# An antibody Fv against a BON domain-containing protein

The target, a BON domain-containing protein from unclassified Bdellovibrionales (possibly one domain of it): MKKTYTRLEINQMVRRNLQANCIDLTQVNYSSSLRTIRLYGRLVKNTGKDLVIKEIENIMRVLQAIPGIMDITFDLDNWNISAGSITPKGSKKKDEKKKEENAHKEPNTMPDDLE

The starting Fv: VH: EVQLLESGGGLVQPGGSLRLSCAASGLTSHISEETWVRQAPGKGLEWVSGIMSYSGSTYYADSVKGRFTISRDNSKNTLYLQMNSLRAEDTAVYYCAKLAFGDGGRYYWGQGTLVTVSS VL: DIQMTQSPSSLSASVGDRVTITCRSSQGVGNALAWYQQKPEKAPQSLIYAVSNLHSGVPSRFSGSGSGTDFTLTISNLQPEDFATYYCQQFYSYPFTFGGGTKVEIK

Modelled complex:
């Protein structure tokens, strides 16, 4: 009979794997369902340094190796992660800020507003 | 069930080139790592190259870096290994192996294709 | 690179024996450790995934254990079909290195 884990046990495995990868647990949050792990908040190292793509790949790999887990959902403040793409949100956040500045402009007289 | 079939092996002289193919059939929705593994005659298993589906990043063993190129064609569900500047020590059976995430990360193996590099 | 040290390199055993094969990694690999069985002139076959979980169709006489850097494959009540070469592999970080293999032979 296949071993099954409770959501609490899965969350403990997630925490252990993040710690083993030197992730700052004060900035990342996680939750789990029967088959899915959700990561949200900020994914950064204990040293304060940003992760490189290889390190994010390693984290995905070890979390998906947890028995019963079939997928990881990422909703991070500092990374965009989707099929075929891992990119930092710092670049996207800068682009979004520029879009908001442009959105405040009126058609003919709207002032250019900087944050 | 995932089924993997390698092809493209053969006899080639040192300095030559070959392209290996690995066709996959069956349900592949959980495949996140696609790799080539080789085994020289009478020797153990050696990881050669891999591609990570989420990032598209490619990785190579030091022994083949600069000479081998891994790639895939999503429309054909096929993995490739372009092998250039072949050496006698590249003689091996080459296996396609794919890692399925979920339930602890299970590998699926192909049957292997023999590459012989000799003058 | 993560080095995988597997021991012994070979062993001789009789049908019915209990054999133990060890695999040591140069750094922690979490749950990303697998065991394979390979018979002569055949492709490797998955045996154990995530350290301790039996692959589908694998007999219950196979078991895996360990954590951190030290891992063990145990075969209880060795059968004639179990005489093969066994490999561990980490898939925590590239390159996904293998142990050197353990050949289990008939005594």
């Amino acid at each position: 009979m296949k071993k099954t884990y409770t959501r609490l046990e899965i969350n403990q495995m997630v925490r252990r794997n993040l710690q083993a990868n030197c992730i700052d647990l004060t900035q990342v949050n996680y939750s789990s369902s029967l088959r899915t792990i959700r990561l949200y908040g900020r994914l950064v190292k204990n040293t304060g340094k940003d992760l490189v793509i290889k390190e994010i790949e390693n984290i995905m790999r070890v979390l998906q190796a947890i028995p019963g887990i079939m997928d990881i959902t990422f909703d991070l403040d500092n990374w965009n992660i989707s099929a075929g793409s891992i990119t930092p949100k710092g670049s996207k956040k800068k682009d979004e800020k520029k879009k908001e500045e442009n959105a405040h402009k009126e058609p003919n007289t709207m002032p250019d507003d900087l944050e | 069930e995932v089924q993997l079939l390698e092809s493209g092996g053969g006899l080639v002289q040192p300095g030559g080139s070959l392209r290996l193919s690995c066709a996959a059939s069956g349900l592949t929705s959980h495949i996140s790592e696609e790799t080539w593994v080789r085994q020289a005659p009478g020797k153990g298993l050696e990881w050669v190259s891999g591609i990570m589906s989420y990032s598209g990043s490619t990785y190579y063993a030091d022994s083949v870096k600069g000479r081998f190129t891994i790639s895939r064609d999503n429309s054909k569900n096929t993995l490739y290994l372009q092998m250039n500047s072949l050496r006698a020590e590249d003689t091996a059976v080459y296996y396609c192996a794919k890692l399925a995430f979920g339930d602890g990360g299970r590998y699926y193996w192909g049957q292997g294709t023999l590459v012989t590099v000799s003058s | 690179d993560i080095q995988m040290t597997q021991s012994p390199s070979s062993l001789s055993a009789s049908v019915g024996d209990r054999v133990t094969i060890t695999c040591r990694s140069s750094q922690g690999v979490g749950n990303a450790l697998a065991w394979y069985q390979q018979k002569p002139e055949k492709a490797p076959q998955s045996l154990i995934y995530a350290v301790s979980n039996l692959h589908s169709g694998v007999p219950s006489r196979f078991s895996g254990s360990g954590s951190g850097t030290d891992f063990t494959l145990t075969i209880s009540n060795l059968q004639p079909e179990d005489f093969a070469t066994y490999y561990c592999q980490q898939f925590y970080s590239y390159p996904f290195t293998f142990g050197g293999g353990t050949k289990v032979e008939i005594k």

The site comprised helical residues, including Asn21 and a stretch from Lys54 to Ala65, a loop from Ile66 to Met70, and a strand-and-turn segment from Ile81 to Ile86. Binder residues carry H: or L: for the heavy or light chain, and target residues have no prefix. Numbering is sequential along each chain.

All structures and binding effects here were computed, and none was measured. Each mutant was compared with its parent, the best design up to that point.

## CDR-H1 and CDR-H2 along the helix

The first mutant combined H:His30→Ser and H:Glu33→Ser. The histidine had no steady target contact, while the glutamate formed a salt bridge with Arg61. Predicted affinity decreased sharply, and no reliable pose emerged. Losing the charge opposite Arg61 was the likelier cause, though the mutations were not separated.

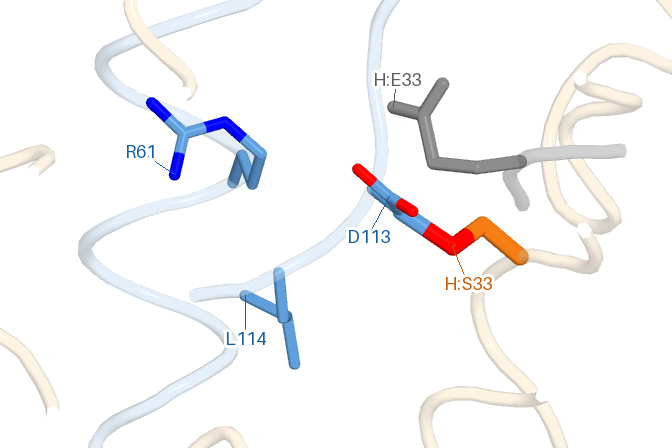
H:Glu33→Ser with target Arg61, Asp113 and Leu114, showing the old side chain in gray, the new one in orange and the target in blue. The close-ups each come from a single predicted structure, whose polar contacts are dashed; the text counts only contacts that most of the models share.

H:Ser55→Phe replaced a small residue that hydrogen-bonded to Glu57 and lay against Ile86. This mutant outperformed its parent in silico and took its place. The ring packed against Glu57, Met60, Ile81, Ser85 and Ile86, while neighboring H:Tyr54 traded a backbone hydrogen bond with Ser85 for a bond to the Ala83 backbone. Covering this largely nonpolar patch was probably worth more than serine's hydrogen bond.

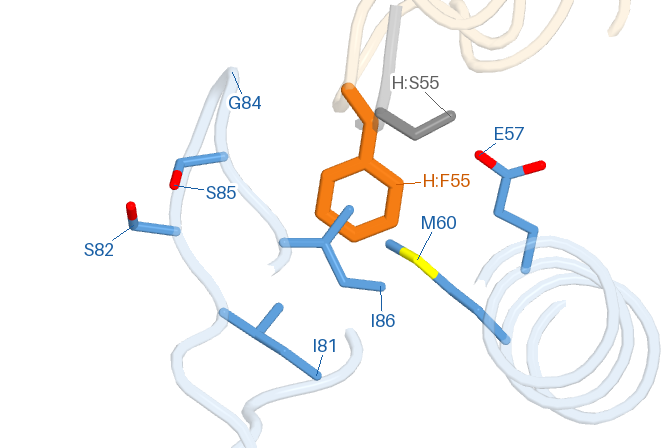
H:Ser55→Phe with target Glu57, Met60, Ile81, Ser85 and Ile86.

H:Tyr59→Glu came with L:Gly30→Asp. The tyrosine rested on Lys54 and hydrogen-bonded to Glu57; the glycine only grazed Asn17 and Val62. The pair was predicted to be very harmful. Both acids found salt bridges, H:Glu59 with Lys54 and L:Asp30 with Arg16, but packing on Ser85, Ala65 and Asn21 was lost. Exposed ion pairs often repay little, and H:Glu59 may also have been repelled by Glu57.

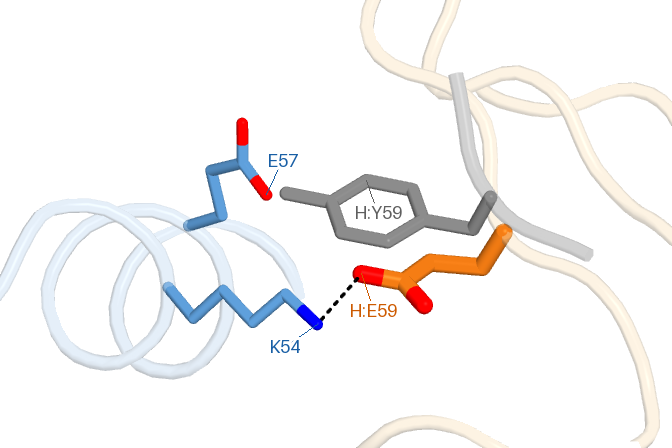
H:Tyr59→Glu with target Lys54 and Glu57.

## CDR-H3 and the Ile66–Met70 loop

H:Asp103→Ser was paired with L:Tyr94→Lys. The aspartate hydrogen-bonded to the backbones of Gly68 and Ile69, while the tyrosine packed on Arg61 and bonded to Lys54 through its backbone. The mutant badly underperformed in silico. H:Ser103 held no steady contact, L:Lys94 formed a salt bridge with Glu57, and the pose shifted, taking L:Tyr92 off Asn21. The new contacts apparently did not offset these losses, though neither mutation could be blamed alone.

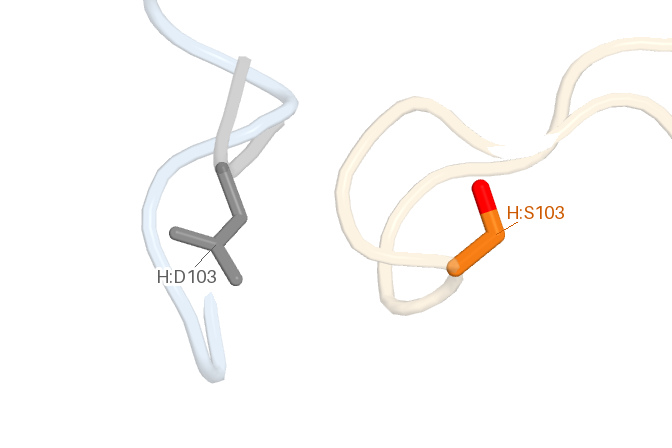
H:Asp103→Ser, with the old binder laid onto the new pose and no target residue near enough to draw.

H:Asp103→Ile changed the same loop-binding aspartate, alongside H:Gly105→Glu at a residue that brushed Gln64. Predicted affinity decreased. Neither new side chain engaged the target steadily, and the H:Glu33 salt bridge with Arg61 disappeared, suggesting a disturbance beyond CDR-H3 itself.

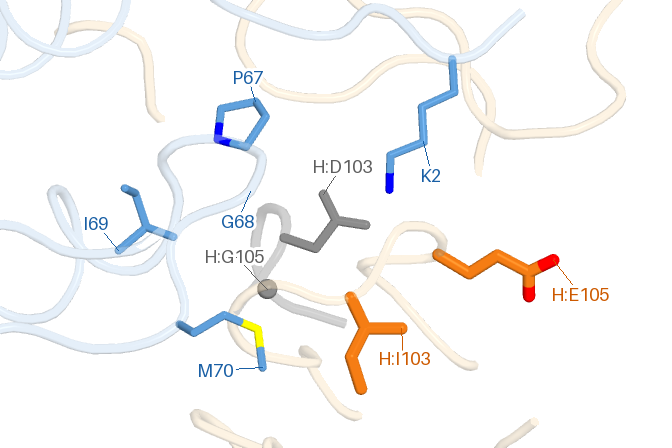
H:Asp103→Ile and H:Gly105→Glu with target Lys2, Pro67, Gly68, Ile69 and Met70.

## The aromatic residues of CDR-H2

H:Phe55→Trp enlarged the ring lying among Met60, Ile81 and Ile86. This was predicted to be severely harmful, and the complex could not be modelled with confidence. The patch that accommodated phenylalanine probably lacked room for an indole.

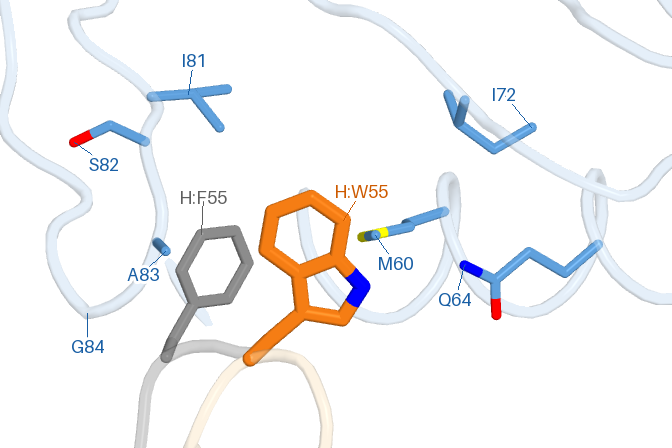
H:Phe55→Trp laid onto the parent's pose, with target Met60, Gln64, Ile72 and Ile81.

H:Tyr59→Ile removed the ring on Lys54 and the hydrogen bond to Glu57. Predicted affinity fell steeply, with no dependable pose. As a single mutation, this showed that the tyrosine mattered in the model, presumably because it offered both a flat face for the lysine's carbon chain and a hydroxyl for the glutamate.

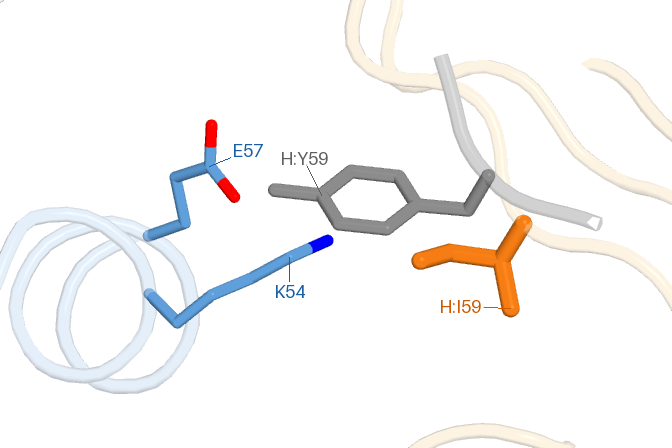
H:Tyr59→Ile with target Lys54 and Glu57.

## The tip of CDR-H3

H:Gly104→Pro altered a residue that skimmed the target from Gln64 to Gly68. The mutant underperformed in silico. Proline made no steady contact, and H:Asp103 lost its bonds to Gly68 and Ile69, although H:Gly102 picked up Ile69 and L:Tyr49 reached Pro67. Proline's restricted backbone may have reshaped the loop unfavorably.

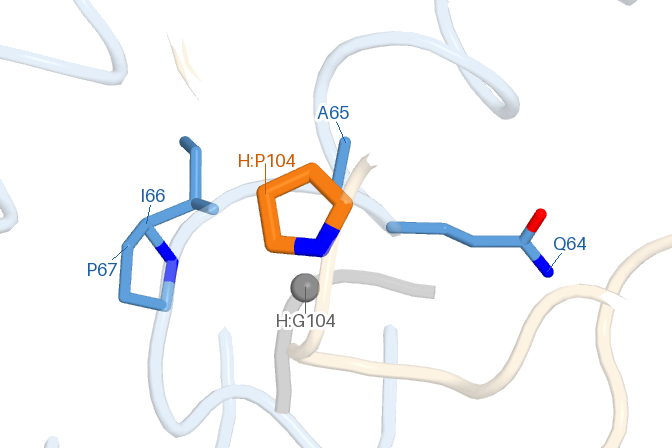
H:Gly104→Pro with target Gln64, Ala65, Ile66 and Pro67.

## Around Arg61 and Glu57

H:Met52→Val and L:Phe91→Trp changed residues that packed on Glu57 and Arg61, respectively. Together they were predicted to be helpful, and this mutant became the parent. Valine made only glancing contact, tryptophan covered Ala65 as well as Arg61, and H:Glu33 now also packed against the arginine. A snugger fit around Arg61 could explain the gain, but credit could not be divided. H:Asp103 lost its bonds to Gly68 and Ile69 here too, so they were evidently dispensable.

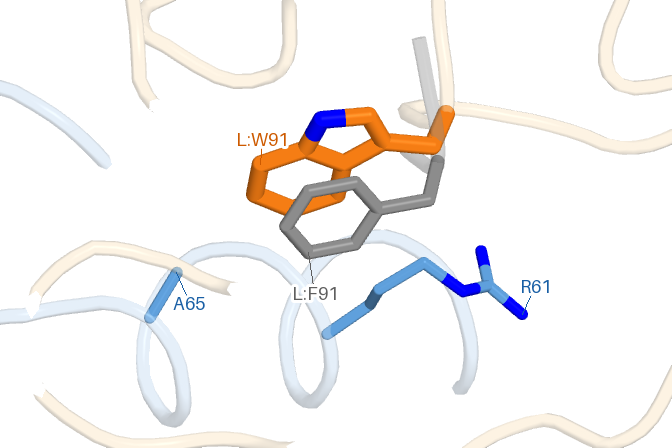
L:Phe91→Trp with target Arg61 and Ala65.

L:Trp91→Leu then took the ring away from Arg61 and Ala65. Predicted affinity decreased greatly. The leucine hydrogen-bonded to Arg61 through its backbone, and L:Tyr94 also gained a bond to it, but the ring's packing was gone and L:Tyr92 lost Asn21. An aromatic residue probably supported both the arginine and the shape of CDR-L3.

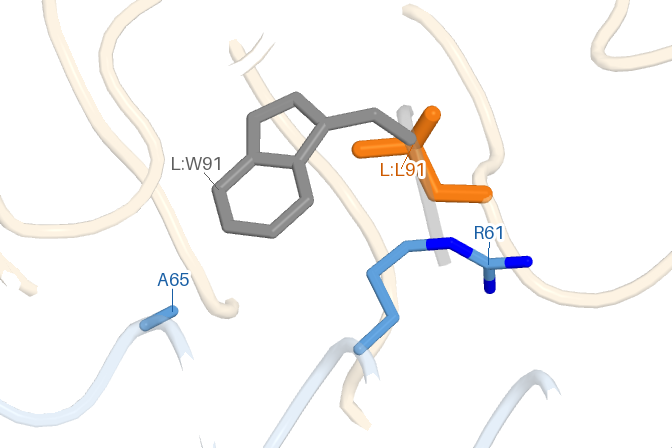
L:Trp91→Leu with target Arg61 and Ala65.

H:Tyr59→Leu revisited the tyrosine on Lys54 and Glu57, together with H:Leu99→Asp at a residue packed against Arg61. The mutant fell far below its parent in silico and gave no trustworthy pose. Losing the tyrosine could have sufficed, as with isoleucine, so the aspartate's own effect remained unknown.

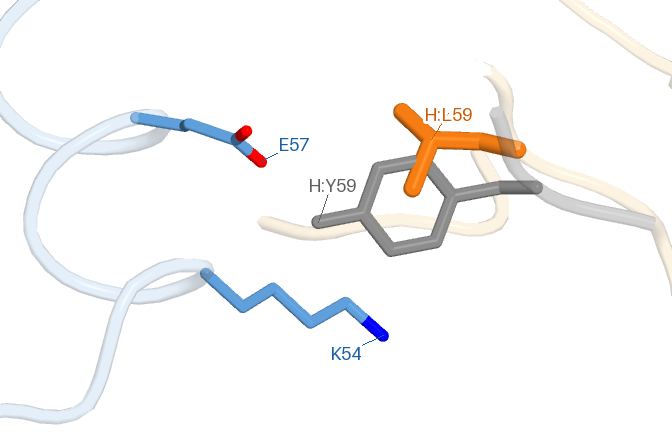
H:Tyr59→Leu laid onto the parent's pose, with target Lys54 and Glu57.

H:Glu33→Ile replaced the acid that both packed against Arg61 and paired with its charge. This was predicted to be harmful. Isoleucine scarcely reached the arginine, the pose shifted, and H:Tyr54 lost contacts with Met60, Ser82 and Ala83. The salt bridge seemed to help position the heavy chain.

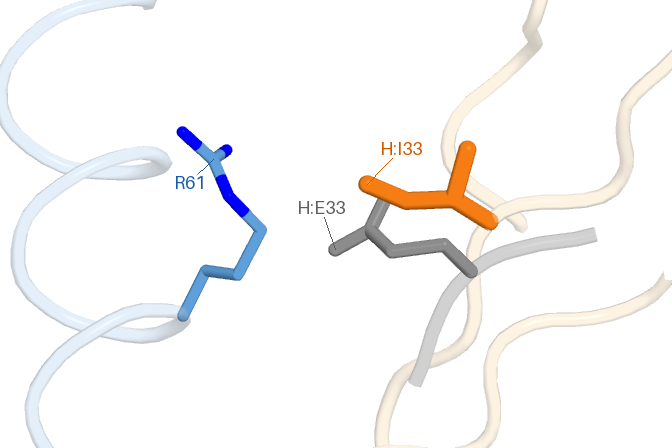
H:Glu33→Ile with target Arg61.

## The light-chain loops and CDR-H3

L:Ser93→Gln lengthened a residue that hydrogen-bonded to Asn58. Predicted affinity decreased. Glutamine only brushed Asn58 and Arg61, L:Tyr92 lost packing on Asn21 and Asn58, and L:Tyr94 lost its bond to Lys54. The short serine probably let CDR-L3 sit closer to the helix.

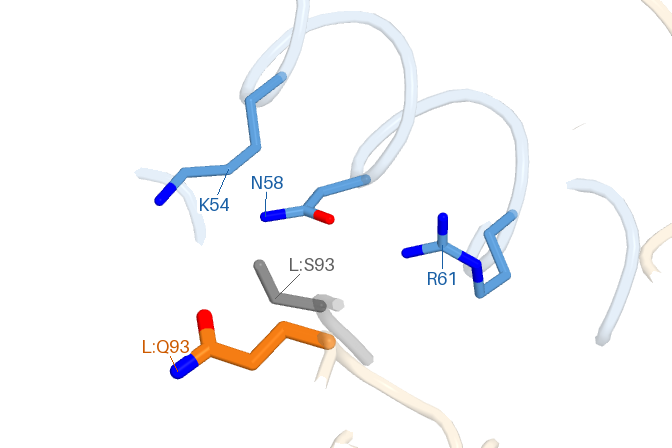
L:Ser93→Gln with target Lys54, Asn58 and Arg61.

H:Ser57→Asn accompanied H:Gly102→Tyr. The serine hydrogen-bonded to Glu57, and the glycine made a backbone hydrogen bond with Gln64. The combination was predicted to be strongly harmful. Asparagine kept the Glu57 bond, while tyrosine packed on Met70 in place of the backbone bond, and the pose shifted. Bulk at H:102 was the more plausible cause, though it was not tested alone.

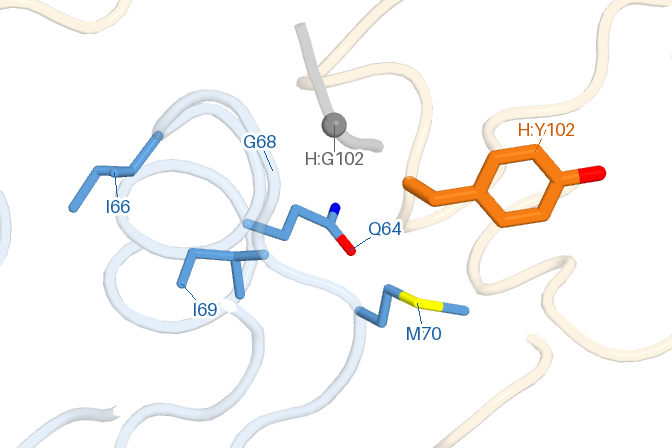
H:Gly102→Tyr with target Gln64, Ile66, Gly68, Ile69 and Met70.

H:Glu33→Asp shortened the salt-bridge partner of Arg61, while L:Ala32→Leu enlarged a residue in marginal contact with Val62. Predicted affinity increased, and both mutations were kept. Aspartate preserved the salt bridge and packing. Leucine settled against Arg61, Val62 and Ala65, while L:Trp91 gave up its contacts there. Better nonpolar coverage of the helix was a reasonable explanation, but the shorter acid may also have contributed.

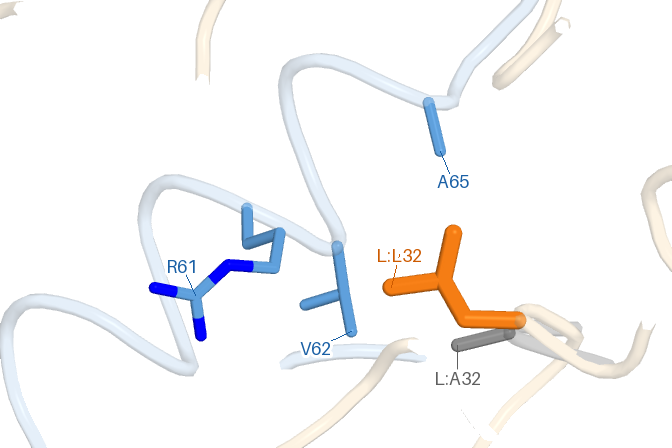
L:Ala32→Leu with target Arg61, Val62 and Ala65.

## The overall best design

That mutant was the best of the run, with a confidently modelled interface, and it far outperformed the starting Fv in silico. It carried H:Glu33→Asp, H:Met52→Val, H:Ser55→Phe, L:Ala32→Leu and L:Phe91→Trp.

Its sequence: VH: EVQLLESGGGLVQPGGSLRLSCAASGLTSHISDETWVRQAPGKGLEWVSGIVSYFGSTYYADSVKGRFTISRDNSKNTLYLQMNSLRAEDTAVYYCAKLAFGDGGRYYWGQGTLVTVSS VL: DIQMTQSPSSLSASVGDRVTITCRSSQGVGNLLAWYQQKPEKAPQSLIYAVSNLHSGVPSRFSGSGSGTDFTLTISNLQPEDFATYYCQQWYSYPFTFGGGTKVEIK

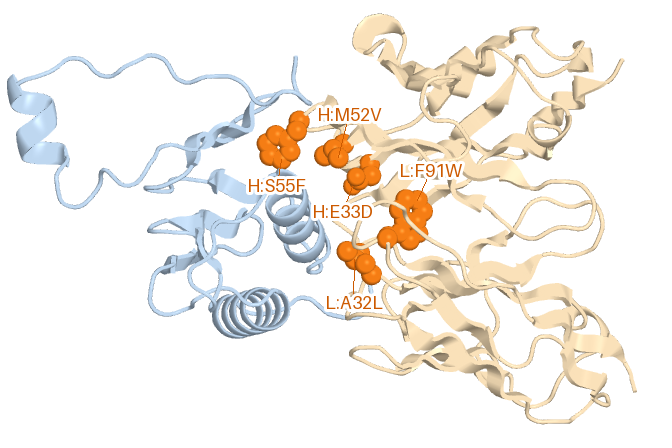
The whole final complex, with the target in pale blue, the binder in pale orange and side chains that differ from the start as orange spheres.

## What this target wants from a binder

The predictions favored enclosing Arg61, with an acid at H:33 and nonpolar packing from H:Leu99, L:Phe96 and L:Leu32, which also covered Val62 and Ala65. An aromatic residue was preferred at L:91, although the tryptophan no longer packed on the target in the best design.

In CDR-H2, they favored phenylalanine at H:55 for the Met60–Ile81–Ile86 patch and tyrosine at H:59 for Lys54 and Glu57. H:Ser57 also bonded to Glu57, and H:Tyr54 held the Ser82–Gly84 turn. In CDR-L3, L:Tyr92 anchored Asn21, and a short serine at L:93 suited Asn58. In CDR-H3, H:Phe101 packed on Gln64 and Met70, and glycines at H:102 and H:104 appeared to suit the close approach to the target's loop.

The predictions argued against neutralizing H:33, enlarging H:55 to tryptophan, replacing H:Tyr59, and stiffening or crowding the CDR-H3 tip. Mutants that gained new salt bridges while giving up tyrosine contacts also fared poorly in silico.